The starting design was a 121-residue nanobody that sat against the strands and neighbouring loops of a copper-binding protein from Roseobacteraceae, using all three CDRs and part of its framework. Every structure and binding outcome described here was predicted by computation, and none was measured.

Target sequence: MYNSVRKTAMVSVTVGLVLSAGSAVAQTHYVLIHDRGFFPAVTYLQPGDKVQFTNEASDVRSILGDRKSWKSGNMSRGQTFTYPVDSKTPLQFVATGETRYGEVSYTGEISFAAPPLSE

Starting nanobody: DVQLVESGGGLVQAGGSLRLSCAASGFTFNIPQSYWGRQAPGKGREWVSGIVVDGPFIAYASSVKGRFTISRDNAKNTLYLQMNNLKPEDTALYYCARYVSENKDKQKLYWGQGTQVTVSS

Residues are numbered sequentially along each chain, not by an antibody scheme. The binder's Gln33, Tyr99 and Gln107 gathered around the target's Tyr30. Binder Tyr35 and Trp47 covered target Leu32, with Trp47 also reaching His34, while the binder's Trp47, Val52 and Ala59 met target Phe39. Pro56 of CDR2 rested on the target's loop at Pro116, Leu117 and Ser118. From the framework, Arg45 formed a salt bridge with target Glu56, and Trp111 lay against the same glutamate.

The first variant carried Val52→Asp in CDR2, where the valine had rested on the target's Phe39 and Pro40. The predicted result was much poorer binding than the starting design's. The variant could not be placed reliably on the target, probably because aspartate holds a charge close to the backbone, where it would have to shed water beside two nonpolar rings.

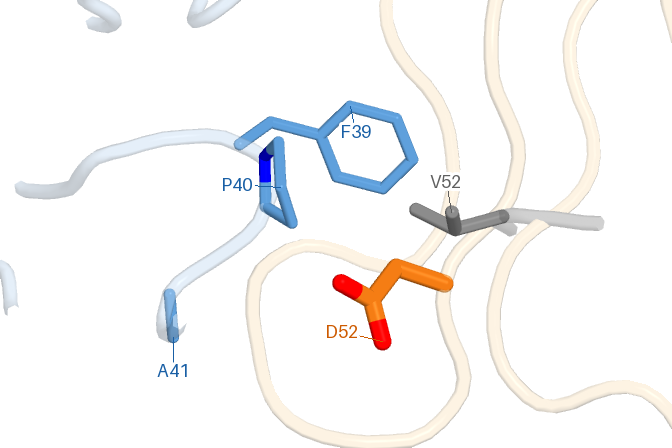
Val52→Asp near target Phe39, Pro40 and Ala41, with the old side chain in gray, the new one in orange and target residues in blue. The close-ups each come from a single predicted structure, whose polar contacts are dashed; a bond that most other predictions lack is treated as absent in the text.

Tyr99→Ile replaced a CDR3 tyrosine that lay against target Tyr30 and hydrogen-bonded to target Thr54. With this replacement, modelled affinity fell below that of the starting design. No dependable binding arrangement emerged. Isoleucine branches next to the backbone and may have fitted this spot poorly, but there were no contacts to confirm that.

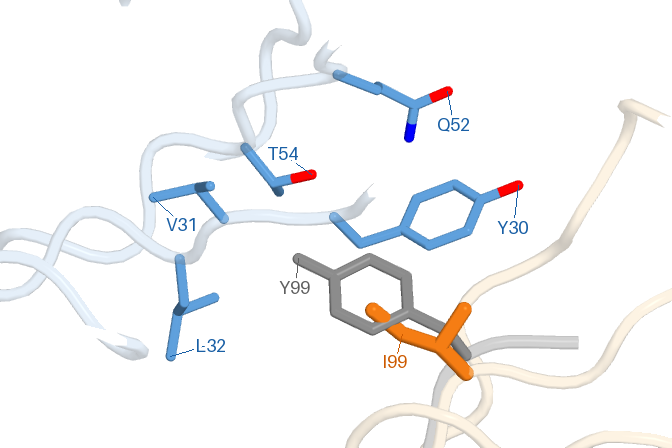
Tyr99→Ile laid onto the earlier design's pose, near target Tyr30, Leu32 and Thr54.

Phe57→Gln changed a CDR2 residue that only grazed target Phe39. The binder was then predicted to grip the target more tightly, and this variant became the best design so far. The pose shifted, with the glutamine lying against target Pro40 and hydrogen-bonding to the backbone of target Val42. Its amide probably helped by satisfying a backbone group to which a phenyl ring could offer no such bond.

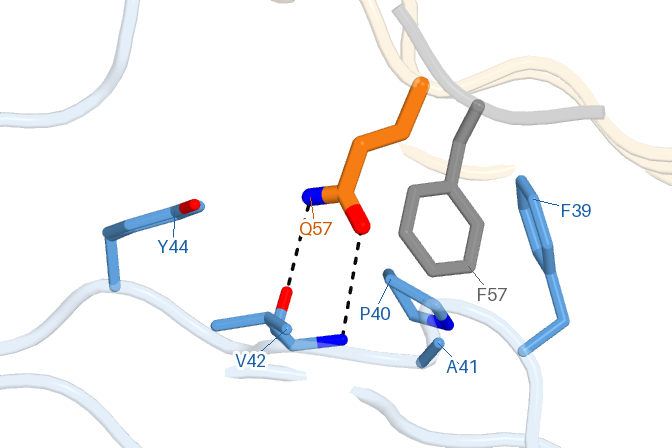
Phe57→Gln with target Phe39, Pro40, Val42 and Tyr44.

Leu109→Gly removed a CDR3 side chain that leaned on target Glu56. Computed binding was far worse than that of the best design so far, and the complex had no well-defined arrangement. The leucine may have sheltered the glutamate's salt bridge with binder Arg45, or braced the base of CDR3, and glycine could do neither.

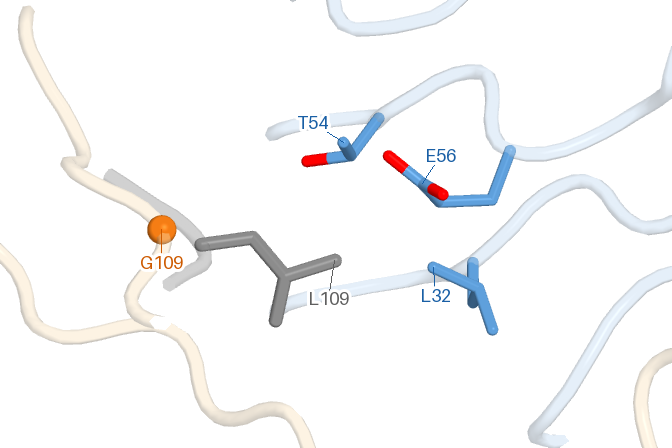
Leu109→Gly superimposed on the earlier pose, beside target Leu32, Thr54 and Glu56.

Asn30→Ser altered a position in the binder's CDR1 that just brushed target Asn3. The predicted interaction was essentially unaffected, and the replacement was not kept. Serine made no lasting contact with the target, which suggested that this peripheral touch had contributed little.

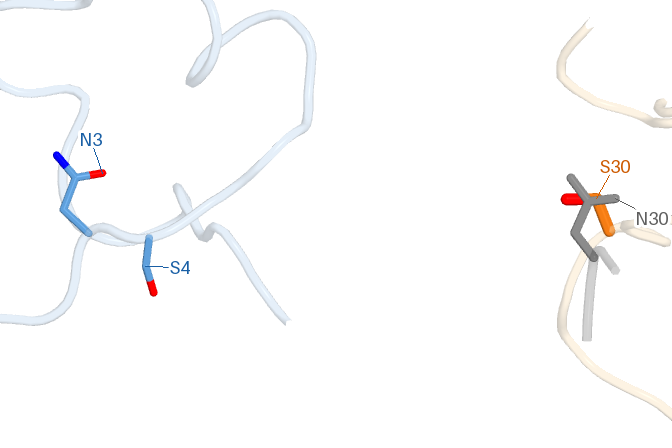
Asn30→Ser with target Asn3 and Ser4.

Tyr99→Ser returned to the CDR3 tyrosine that touched target Tyr30 and bonded to target Thr54. The prediction was for binding level with the best design so far, so tyrosine stayed. Serine still touched Tyr30 but lacked the hydrogen bond. Meanwhile the binder's Tyr35 and Leu109 gained contact with Tyr30, and its Gln107 bonded to the backbone of target Thr28. These gains may have offset whatever was lost with the ring.

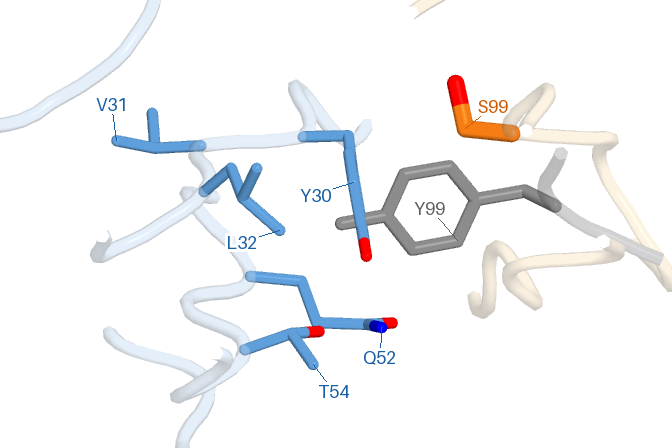
Tyr99→Ser with target Tyr30, Leu32, Gln52 and Thr54.

Gln33→Asp replaced a CDR1 glutamine that hydrogen-bonded to the backbone of target Tyr30 and lay against both that residue and target Pro40. Expected affinity dropped steeply, and no trustworthy pose was found. Aspartate is shorter and its side chain cannot donate a hydrogen bond, so it probably lost the backbone link while bringing a charge to a largely nonpolar patch.

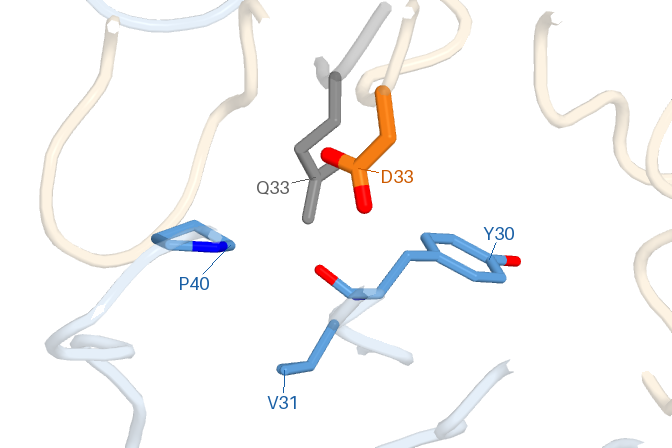
Gln33→Asp laid onto the earlier pose, near target Tyr30, Val31 and Pro40.

Gln107→Gly took the side chain off a CDR3 residue that touched target Tyr30 and, through its own backbone, hydrogen-bonded to target Gln52. The modelled grip was tighter than that of the best design so far, and glycine was carried forward alongside Gln57. The backbone bond survived, while the contact with Tyr30 disappeared. The backbone was apparently the useful part, and glycine may have eased crowding or let the loop bend more comfortably.

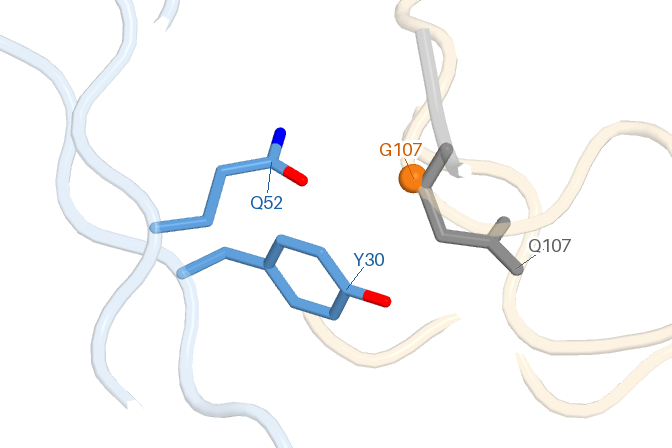
Gln107→Gly with target Tyr30 and Gln52.

Gln57→Met exchanged the CDR2 glutamine that sat on target Pro40 and bonded to the backbone of target Val42. Predicted binding was far worse than that of the best design so far, with no reliable placement of the binder. Methionine is similar in length but has no amide, which supported the inference that this position depended on its hydrogen bond.

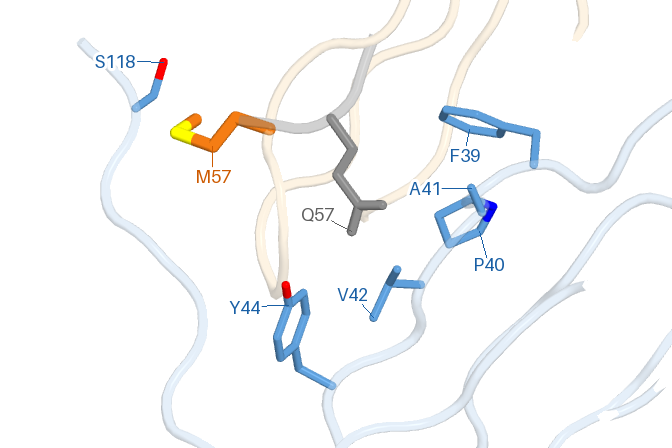
Gln57→Met with target Phe39, Pro40, Val42, Tyr44 and Ser118.

Val52→Lys put a positive charge where the binder's valine met target Phe39 and Pro40. The computed interaction hardly changed, and valine was retained. Lysine only skimmed the target's His29, Phe39 and Pro40, and binder Pro56 lost touch with target Pro116. However, the backbones of binder Asp105 and Gly107 gained hydrogen bonds to target Thr28 and Tyr30, respectively. Those may have compensated, while lysine's long, flexible chain could have kept its charge in water.

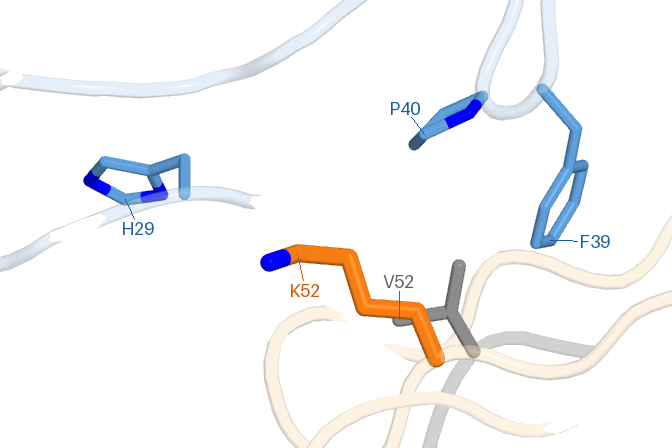
Val52→Lys with target His29, Phe39 and Pro40.

Ile58→Gln changed a CDR2 residue in glancing contact with target Phe39. The predicted result was no real change in binding, and isoleucine stayed. Glutamine touched Phe39 just as lightly, so this side chain probably lay too far toward the margin for its polarity to matter.

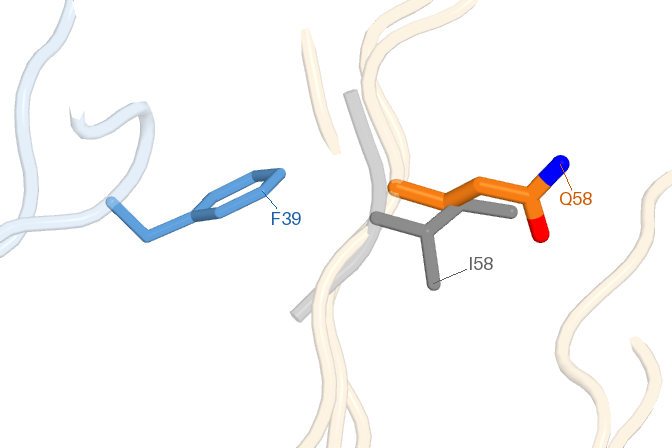
Ile58→Gln with target Phe39.

Leu109→Thr placed a small polar residue where the CDR3 leucine rested on target Glu56. Modelled affinity fell sharply, and the binder found no convincing position. Threonine had fared as glycine did, suggesting that the site needed leucine's reach or nonpolar bulk even though its target neighbour was charged.

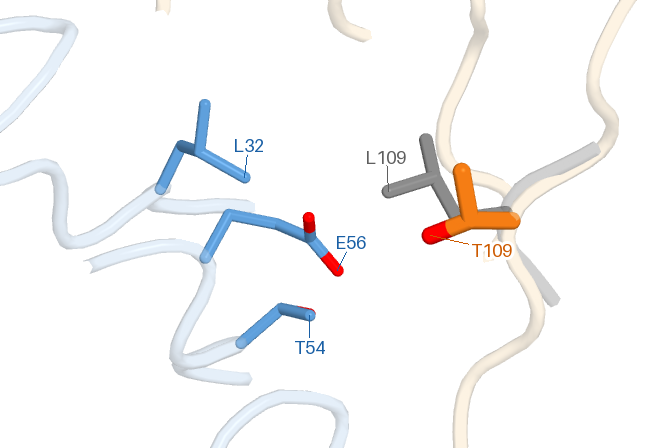
Leu109→Thr superimposed on the earlier pose, beside target Leu32, Thr54 and Glu56.

Gly55→Thr added a side chain at a CDR2 position that had no consistent contact with the target. The binder was expected to hold on more tightly than the best design so far, and Thr55 was kept with Gln57 and Gly107. Threonine settled against target Tyr44 and Pro115. Elsewhere, binder Ile31 took over from Pro32 in touching target Tyr30, and binder Tyr99 lost its bond to target Thr54. The gain plausibly came from covering two more rings and so extending the interface.

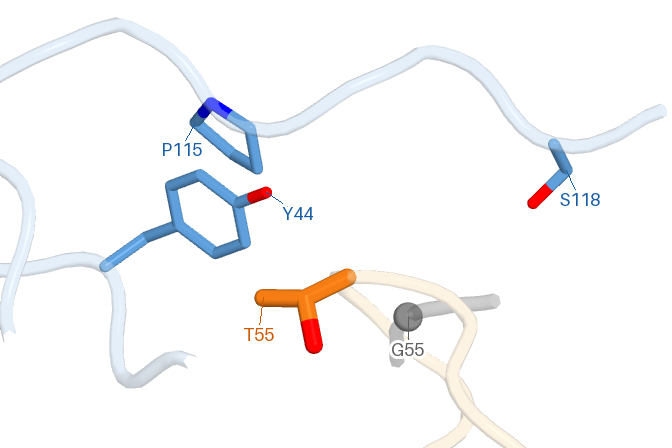
Gly55→Thr with target Tyr44, Pro115 and Ser118.

Val52→Phe enlarged the binder side chain that lay on target Phe39 and Pro40. Computed binding was worse than that of the best design so far. Phenylalanine kept both contacts and added none, while binder Gln33 no longer nestled against target Tyr30. The larger ring may have disturbed the neighbouring fit.

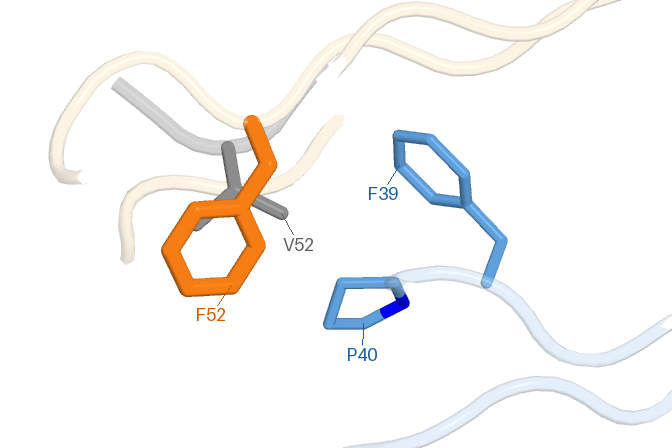
Val52→Phe with target Phe39 and Pro40.

Gln57→Trp put a large aromatic residue in place of the binder glutamine that touched target Pro40 and bonded to the Val42 backbone. The predicted interaction suffered badly. The binder took a different pose, with tryptophan against the target's Phe39, Pro40, Tyr44 and Glu119 but without the bond to Val42. Broader contact apparently could not make up for losing that bond and the earlier orientation.

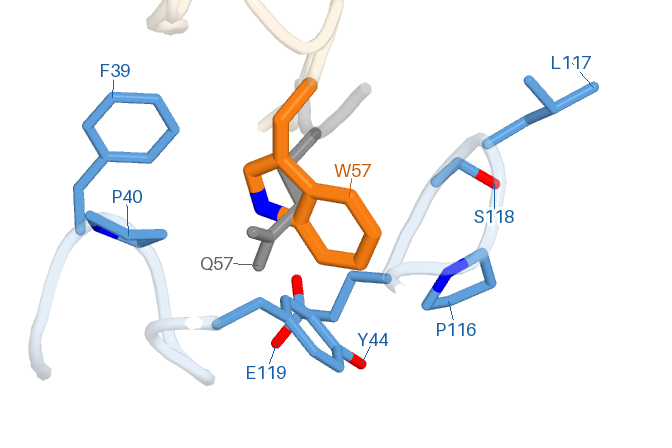
Gln57→Trp with target Phe39, Pro40, Tyr44 and the stretch from Pro116 to Glu119.

Gly107→Pro replaced the CDR3 glycine whose backbone bonded to target Gln52. Expected affinity declined, and glycine stayed. The pose shifted, and proline touched target Tyr30 but made no bond to Gln52. Binder Tyr99 regained its bond to target Thr54, while binder Gln33 lost its packing against Tyr30. Proline restricts the backbone and lacks an amide hydrogen, either of which could have cost the link to Gln52.

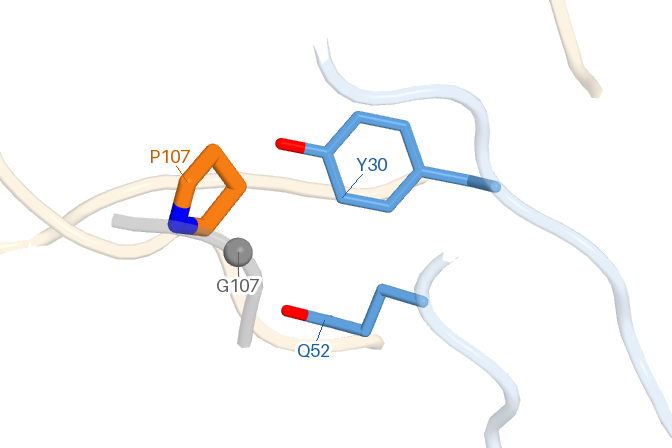
Gly107→Pro with target Tyr30 and Gln52.

Val52→Pro introduced a ring of similar size where the binder's valine covered target Phe39 and Pro40. Modelled binding was far worse than that of the best design so far. Proline kept only the Phe39 contact, binder Thr55 left target Pro115, and binder Arg45 lost its backbone hydrogen bond to target Arg77. New contacts from the binder's Gln33, Gln57 and Tyr99 to target Phe39, Val42 and Thr54, respectively, did not compensate. Proline may have distorted the start of CDR2.

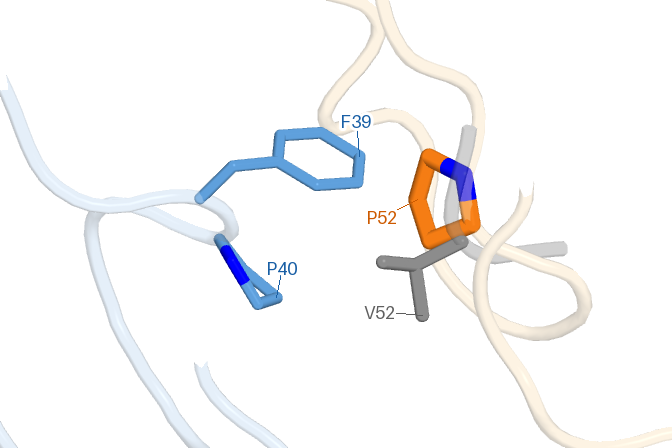
Val52→Pro with target Phe39 and Pro40.

Gly50→Asp added a charged side chain at a CDR2 position that lightly touched target Phe39. The computed interaction suffered severely, and no reliable complex emerged. There was probably little room for a side chain so near the phenyl ring, particularly a carboxylate, although one variant could not separate size from charge.

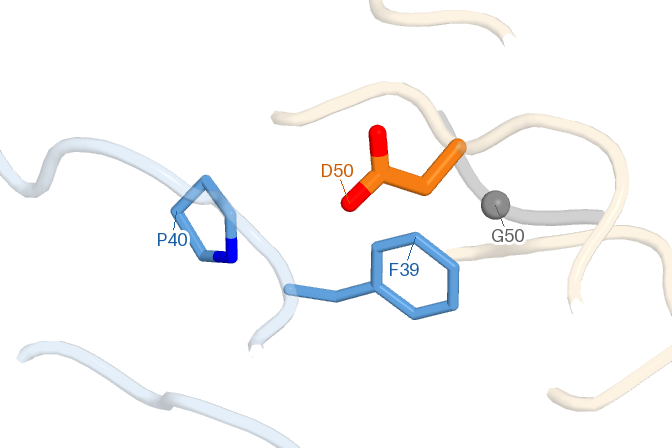
Gly50→Asp with target Phe39 and Pro40.

The best design overall combined Phe57→Gln, Gln107→Gly and Gly55→Thr. It was predicted to bind far better than the starting design, and its interface was modelled with confidence.

Final nanobody: DVQLVESGGGLVQAGGSLRLSCAASGFTFNIPQSYWGRQAPGKGREWVSGIVVDTPQIAYASSVKGRFTISRDNAKNTLYLQMNNLKPEDTALYYCARYVSENKDKGKLYWGQGTQVTVSS

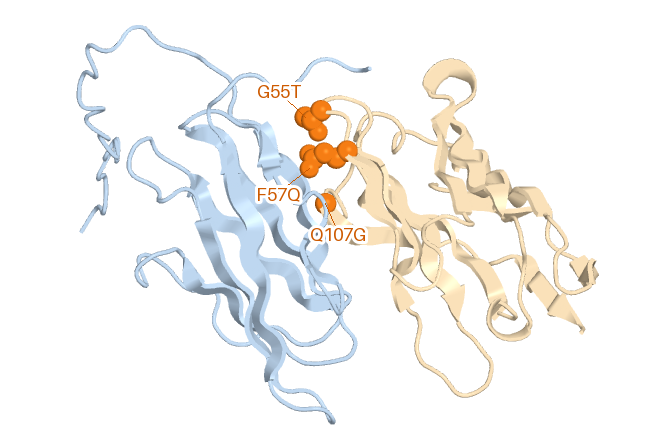
The whole final complex, with the target in pale blue, the binder in pale orange and the side chains that differ from the start as orange spheres.

For this target, the predictions favored a binder that covered the exposed nonpolar residues and made a few well-placed hydrogen bonds to the backbone. Glutamine suited binder positions 33 and 57, where it reached the backbones of target Tyr30 and Val42. Threonine at 55, next to Pro56, extended coverage to target Tyr44 and Pro115. Glycine was preferred at 107, with its backbone bonded to target Gln52, and leucine at 109, beside target Glu56. Compact valine suited position 52 over target Phe39 and Pro40, though lysine was tolerated, as were serine at binder positions 30 and 99 and glutamine at 58. The binder's Ile31, Tyr35, Arg45, Trp47, Pro56, Ala59 and Trp111 also formed part of the interface but were never varied.

The predictions argued against aspartate at binder positions 33, 50 and 52, proline at 52 and 107, phenylalanine at 52, isoleucine at 99 and a smaller residue at 109. They also disfavored trading the amide at 57 for a hydrophobic side chain, even one that touched more of the target.